The binder covers a surface of a gammaproteobacterial plasmid stabilization protein made up of a strand near the N-terminus, neighbouring strand and loop residues, and two helices.

Target sequence: MVIVWSKPAREDLHSIHQFIARDSKLYANRVTQDILAKVDVLATMPRLGRTVSEIGEENVREIGMYSYRILYELIGETVYIHGVIHKRRDFKHEDLQR

Starting minibinder, 80 residues: SARILVEKALSNLRARGAKLSKKDIKLIRKAIKNAVKSGMTNFVVRFKIGGKTYAIEVNAKKESVEAQEVHRVEKELRPQ

Here is the predicted structure of the unmutated complex.
């Protein structure tokens, strides 16, 4: 499958990197690289995550990495990354890139 | 306009030496067309070809496409 990163999701990842880099560039790079690598696994294991309970749709799913939720949607042979948000933050239907 | 973006993506990938199979072309075409149809104006397609990962940056409003082989996370994060 193919991975598509929306602009909001790329901005989320950039903001996470900047926040961590205040304390450690090395750790910021590692966290960011680990998130990218975890997402790339979805190309071969697209149903690795669980459904997003806030949304309740089978193809709107999430995986966890560190304290973050990586929100994605399965449409045909494509995995769309909608956002990377902190675990305590809710994801809303209007946040889908549709 | 999605046709133009797809043509530019394929051209950029070939210019960088990517050996695109018919399957690769179909997957890239579908991803870009579906993203544009869903209303995305800026997005990145990540795709593996021959053991190499490529990032295809698409700006649908400007009809610009840039493909690069991904070596570092900072290229993925660059603002438009």
């Amino acid at each position: 499958m193919v991975i598509v990163w929306s602009k909001p999701a790329r901005e989320d990842l950039h903001s996470i990197h900047q926040f961590i880099a205040r304390d450690s560039k090395l750790y910021a790079n590692r966290v960011t690289q680990d998130i990218l690598a975890k997402v790339d696994v979805l190309a071969t294991m697209p149903r690795l995550g669980r459904t997003v309970s806030e949304i309740g749709e089978e193809n709107v799913r999430e995986i966890g990495m560190y304290s973050y939720r990586i929100l994605y949607e399965l449409i045909g042979e494509t995995v769309y990354i909608h956002g990377v948000i902190h675990k305590r933050r809710d994801f809303k239907h209007e946040d889908l890139q549709r | 306009s999605a046709r133009i973006l797809v043509e530019k993506a394929l051209s950029n990938l070939r210019a960088r030496g990517a050996k695109l199979s018919k399957k690769d072309i179909k997957l890239i075409r579908k991803a870009i067309k579906n993203a544009v149809k869903s209303g995305m104006t800026n997005f990145v397609v990540r795709f593996k070809i021959g053991g190499k990962t490529y990032a295809i940056e698409v700006n649908a409003k400007k009809e610009s496409v840039e493909a690069q082989e991904v070596h570092r996370v900072e290229k993925e994060l660059r603002p438009q």

All structures and effects on binding come from a prediction model, not from measurement.

At the start, the binder's first strand pairs with the target through backbone hydrogen bonds from Asn42, Val44 and Arg46 to target Lys7, Trp5 and Ile3. The binder's second helix and C-terminal loop lie on either side. Each candidate carries substitutions in the parent sequence, meaning the best binder design so far, and is compared with it.

## Candidate 1: positions 45 and 46

With serine in place of Val45 and asparagine in place of Arg46, computed binding goes down sharply. In the parent, Val45 rests against target Val4, while Arg46 lies on target Trp5 and forms a salt bridge with Asp40. Short polar side chains probably cannot replace these contacts, although the candidate cannot be placed reliably on the target.

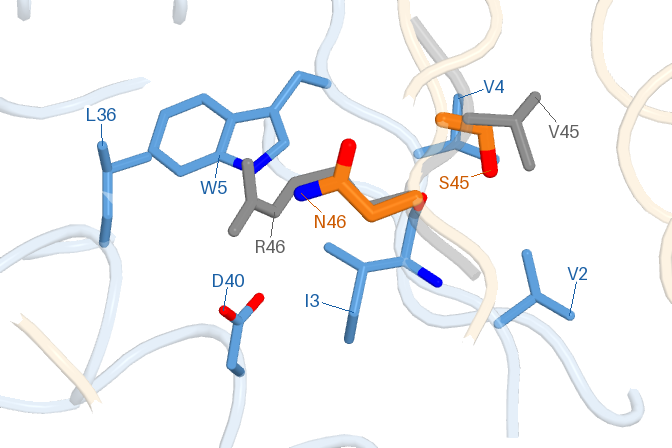
Serine in place of Val45 and asparagine in place of Arg46, overlaid on the parent's pose near target Val4, Trp5 and Asp40, with old side chains gray, new ones orange and target residues blue. Throughout, dashed lines are the polar contacts of just the one model drawn; the text goes by what most predictions agree on, which may be fewer bonds.

## Candidate 2: positions 34 and 76

Arginine in place of Asn34, with leucine in place of Glu76, is predicted to improve binding. Asn34 only grazes target Tyr80, whereas the longer arginine lies against both Ile75 and Tyr80. Position 76 stays marginal, and binder Ala31 and Val73 lose some packing. The arginine's reach may explain the gain, but neither substitution is tested alone. Both enter the parent sequence.

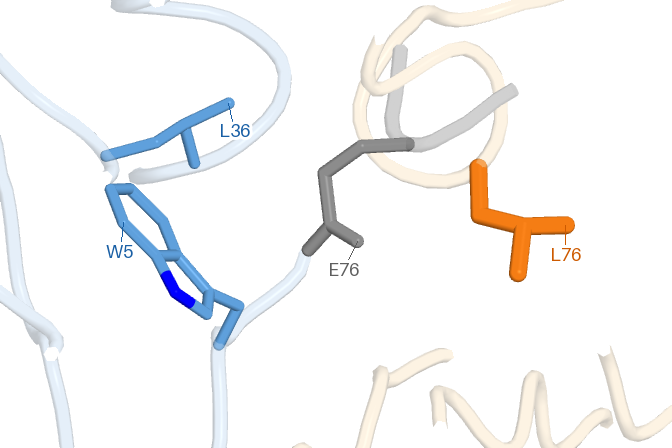
Leucine in place of Glu76, with target Trp5 and Leu36.

## Candidate 3: positions 27 and 44

The predicted effect of lysine in place of Leu27 and glutamate in place of Val44 is strongly negative. Residue 27 shifts its contact from target Glu77 to Val2. Glu44 keeps the backbone bond to target Trp5 but loses valine's packing against Arg10 and forms no salt bridge with it. Charge may suit one or both sites poorly, and the candidate is dropped despite added loop contacts.

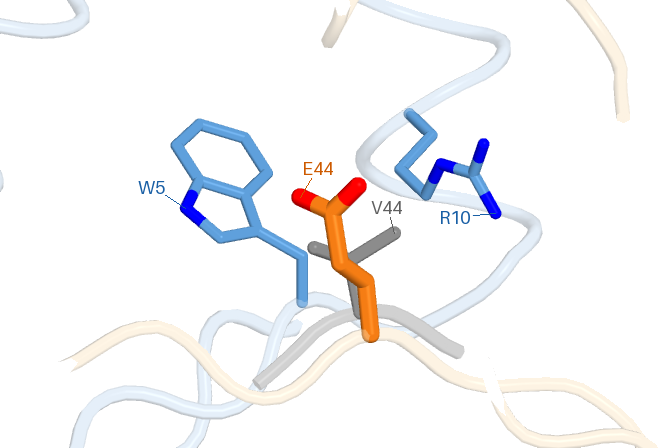
Glutamate in place of Val44, near target Trp5 and Arg10.

## Candidate 4: position 47

Computed binding goes up with threonine in place of Phe47. Both side chains touch target Val2, and the only added contact is between binder Met40 and target Ser6. The contacts explain little here, though threonine's preference for strands may help. Thr47 is carried forward.

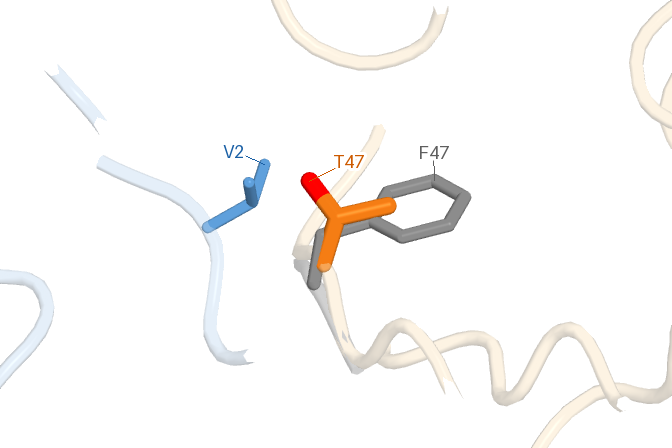
Threonine in place of Phe47, beside target Val2.

## Candidate 5: positions 27 and 31

Asparagine in place of Leu27, with glutamate in place of Ala31, is predicted to impair binding severely. The parent's Leu27 contacts target Val2 and Glu77, and Ala31 sits just within reach of target Val2, Val4, Thr78 and Tyr80. No dependable complex emerges, perhaps because this largely nonpolar patch accommodates the polar groups poorly. The parent sequence stands.

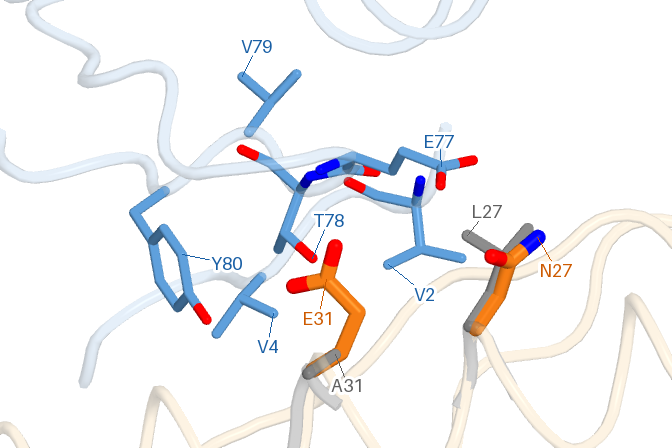
Asparagine in place of Leu27 and glutamate in place of Ala31, overlaid on the parent's pose near target Val2, Glu77 and Tyr80.

## Candidate 6: positions 40 and 46

With isoleucine in place of Met40 and lysine in place of Arg46, computed binding falls steeply. Residue 40 trades target Ser6 for Tyr80 while keeping Gln97. Lys46 preserves the backbone bond and the salt bridge to target Asp40 but no longer lies on Trp5. Arginine's flat guanidinium group may offer more than charge, although the isoleucine could also be responsible. Neither is kept.

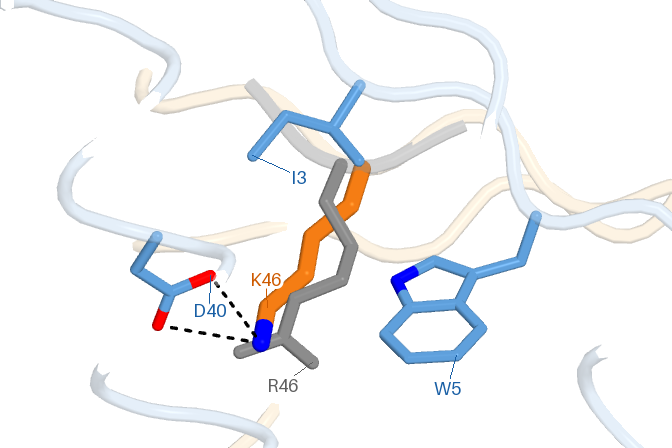
Lysine in place of Arg46, with target Ile3, Trp5 and Asp40.

## Candidate 7: positions 27 and 40

Histidine in place of Leu27 and phenylalanine in place of Met40 have a strongly negative predicted effect. Rigid rings may fit poorly where leucine meets target Val2 and Glu77, or where flexible methionine meets target Ser6 and Gln97. The modelled complex is too uncertain to tell, and the parent is retained.

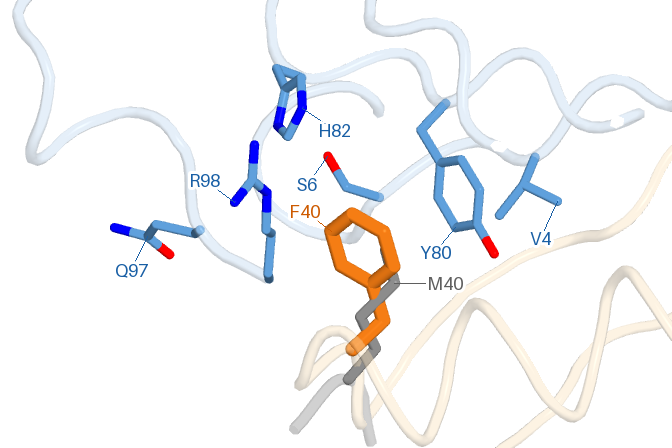
Phenylalanine in place of Met40, with target Ser6, Tyr80 and Gln97.

## Candidate 8: positions 34 and 76

Computed binding goes down markedly with glutamate in place of Arg34 and tyrosine in place of Leu76. Glu34 hydrogen-bonds to target Tyr80 but gives up arginine's packing against that ring and Ile75. Tyr76 loses the contact that leucine now makes with target Leu36, and binder Ser38 and Leu77 also lose contacts. One hydrogen bond apparently cannot offset this, and both substitutions are discarded.

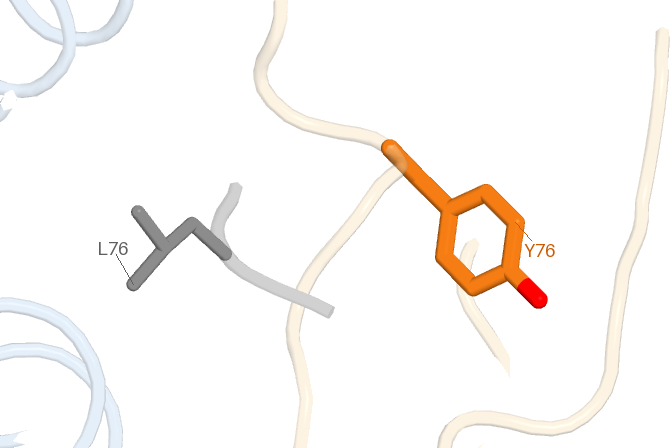
Tyrosine in place of Leu76, with the parent binder overlaid on the new pose.

## Candidate 9: positions 43 and 57

Tyrosine in place of Phe43, with arginine in place of Glu57, is predicted to impair binding greatly. Either ring at 43 contacts target Val4. At 57, however, a salt bridge to target Arg10 gives way to two neighbouring positive charges. Repulsion is a plausible cause, though a cost from the tyrosine hydroxyl is not excluded. The parent is unchanged.

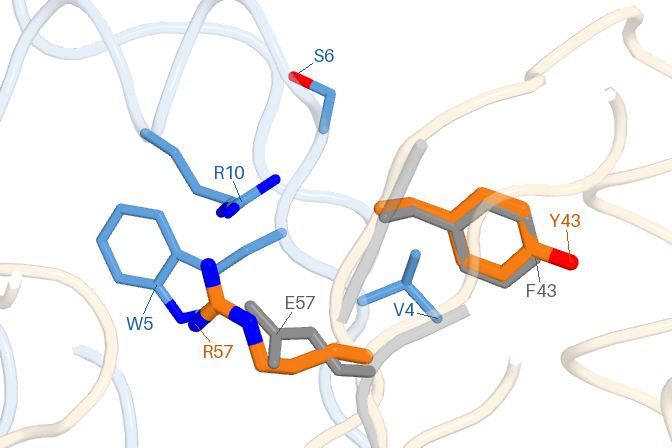
Tyrosine in place of Phe43 and arginine in place of Glu57, near target Val4 and Arg10.

## Candidate 10: positions 72 and 75

With glycine in place of Arg72 and valine in place of Lys75, computed binding goes up sharply. Neither original residue holds a steady contact. Gly72 now brushes target Leu36, and the Val75 backbone hydrogen-bonds to target Arg10. Binder Arg46 and Leu77 gain packing against target Leu36 and His14, respectively. Removing two positive charges and adding flexibility may let the loop settle near Arg10. Both substitutions join the parent sequence.

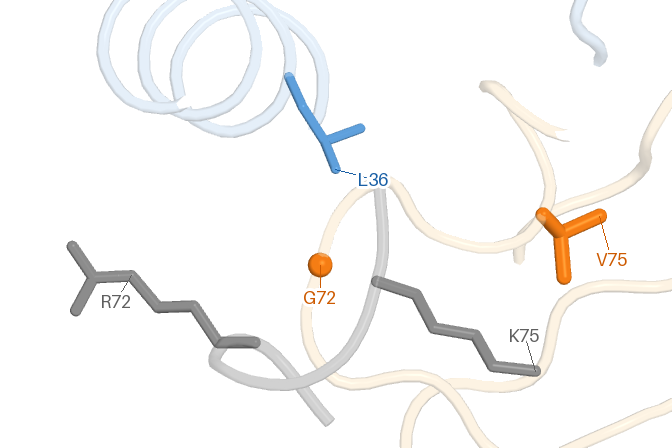
Glycine in place of Arg72 and valine in place of Lys75, with target Leu36.

## Candidate 11: positions 38 and 44

Alanine in place of Ser38 and leucine in place of Val44 leave computed binding essentially unchanged. Residue 38 still touches target Arg98. Leu44 keeps valine's contacts and adds packing against target Trp5, but binder Arg46 loses its own contact with that ring, so gains and losses may cancel. The parent is kept.

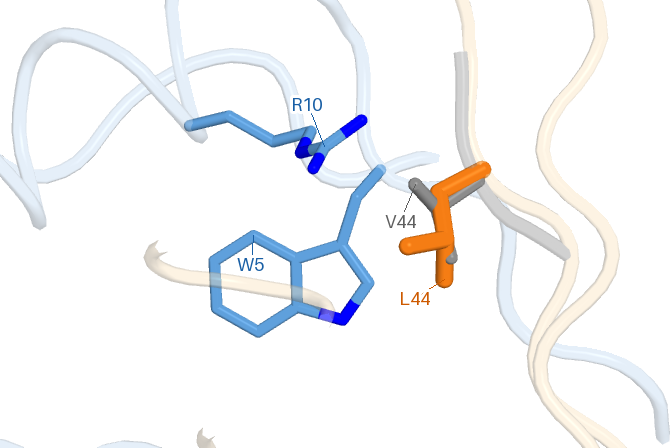
Leucine in place of Val44, near target Trp5 and Arg10.

## Candidate 12: positions 31 and 44

The predicted effect of threonine in place of Ala31 and alanine in place of Val44 is strongly negative. Ala44 retains valine's partners, but residue 31 loses the backbone hydrogen bond it now makes to target Tyr80. Contacts with target Leu36, Gln97 and Arg98 also lapse elsewhere. The branched threonine may displace the helix, or alanine may fill too little space. Neither is adopted.

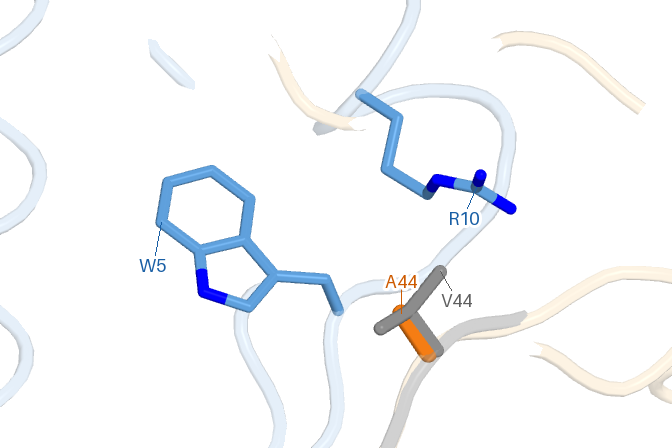
Alanine in place of Val44, near target Trp5 and Arg10.

## Candidate 13: position 27

Valine in place of Leu27 has a roughly neutral predicted effect. It touches the same target residues, Val2 and Glu77, and binder Ala31 gains contact with target Thr78. A smaller aliphatic side chain seems sufficient, but Leu27 stays in the parent.

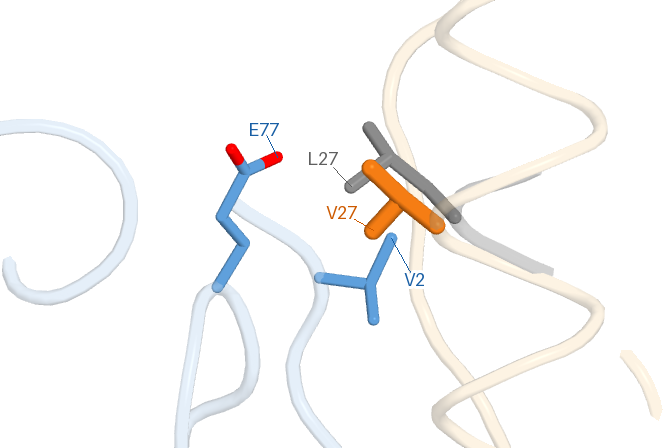
Valine in place of Leu27, beside target Val2 and Glu77.

## Candidate 14: positions 43 and 80

Computed binding drops steeply with arginine in place of Phe43 and isoleucine in place of Gln80. In the parent, Phe43 covers target Val4 and Gln80 lies against target Arg10. A charge on the nonpolar Val4 patch is probably costly, but the candidate's placement is too uncertain to show new contacts. It is set aside.

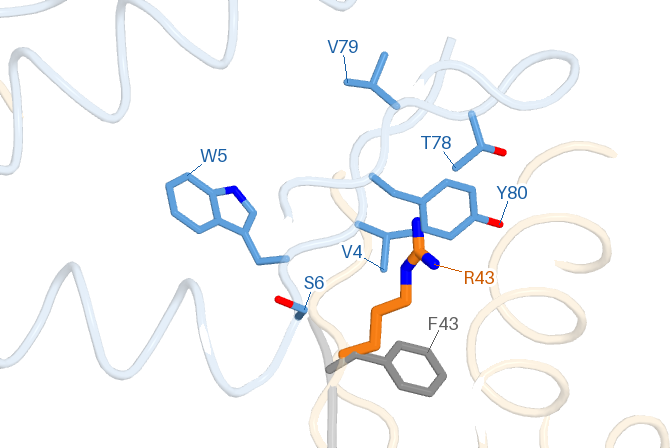
Arginine in place of Phe43, overlaid on the parent's pose near target Val4 and Tyr80.

## Candidate 15: positions 57 and 76

Proline in place of Glu57, with valine in place of Leu76, is predicted to impair binding heavily. Proline removes the salt bridge to target Arg10 and may distort the binder's second strand. Leu76 by now nestles among target Trp5, Leu13 and Leu36, none of which the shorter valine holds steadily. Binder Val75 also loses its bond to Arg10. The parent keeps both residues.

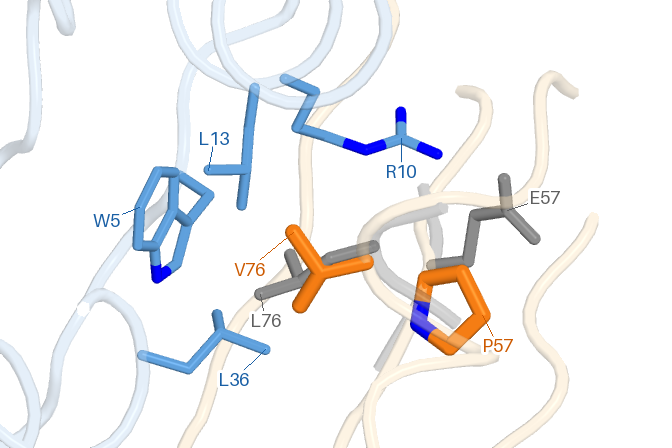
Proline in place of Glu57 and valine in place of Leu76, with target Trp5, Arg10, Leu13 and Leu36.

## Candidate 16: position 76

With methionine in place of Leu76, computed binding stays about level. Methionine reaches the same target Trp5, Leu13 and Leu36 and also touches Arg10, which gains a hydrogen bond from binder Gln80. Either nonpolar side chain appears long enough for this patch, and leucine remains.

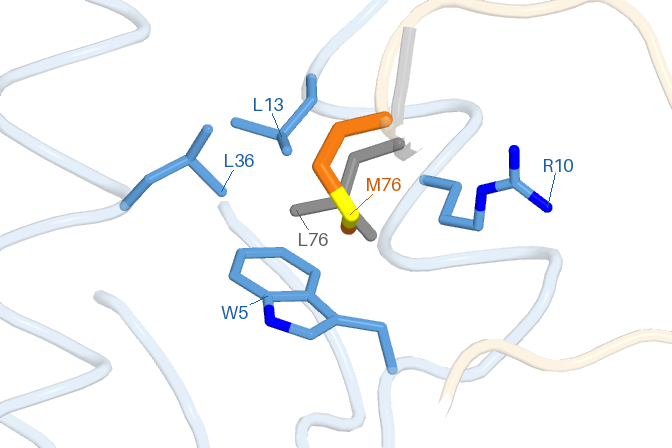
Methionine in place of Leu76, with target Trp5, Arg10, Leu13 and Leu36.

## Candidate 17: position 44

Phenylalanine in place of Val44 has a strongly negative predicted effect. It keeps the backbone bond and contacts target Trp5 and Arg10, as the tolerated leucine does, so these contacts do not explain the loss. Binder Leu77, however, leaves target Leu13 and forms a backbone hydrogen bond to His14, suggesting that the bulky ring displaces the loop. Val44 is retained.

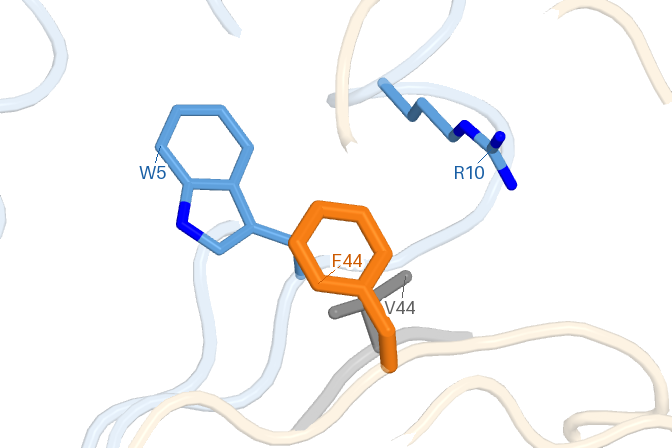
Phenylalanine in place of Val44, near target Trp5 and Arg10.

## What the target wants from a binder

Candidate 10 ranks best overall, with predicted binding far above the start and a confidently modelled interface. It differs from the start by Arg34, Thr47, Gly72, Val75 and Leu76.

Final sequence: SARILVEKALSNLRARGAKLSKKDIKLIRKAIKRAVKSGMTNFVVRTKIGGKTYAIEVNAKKESVEAQEVHGVEVLLRPQ

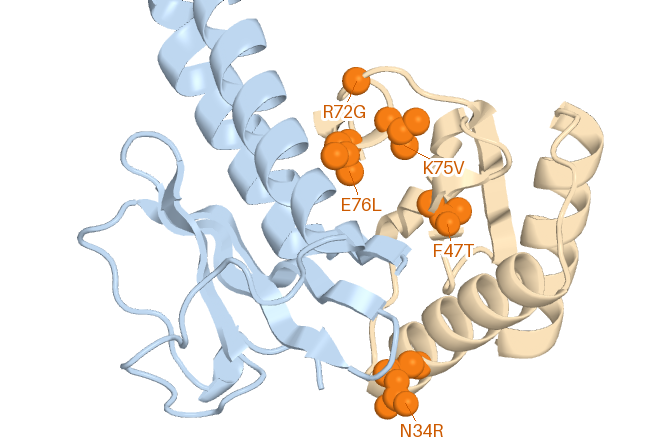
The final complex, with the target pale blue, the binder pale orange and side chains that differ from the start as orange spheres.

The predictions favor a binder strand that pairs with target Ile3, Trp5 and Lys7. Along it, they prefer phenylalanine at 43, a medium aliphatic residue at 44, valine at 45, threonine at 47, and arginine at 46, which combines packing against target Trp5 with a salt bridge to Asp40. On the helix side, they favor leucine or valine at 27, a small residue at 31, arginine at 34 to reach target Ile75 and Tyr80, and methionine in the loop at 40.

Target Arg10 is best met by glutamate at binder position 57 and by the backbone of a loop carrying Gly72 and Val75. In that loop, leucine or methionine at 76 covers target Trp5, Leu13 and Leu36.

The predictions disfavor phenylalanine at binder position 44. Less directly, since the evidence comes from paired substitutions, they also argue against polar or charged residues at 27, 31 and 43, a side chain as short as valine or as bulky as tyrosine at 76, and positive charge next to target Arg10.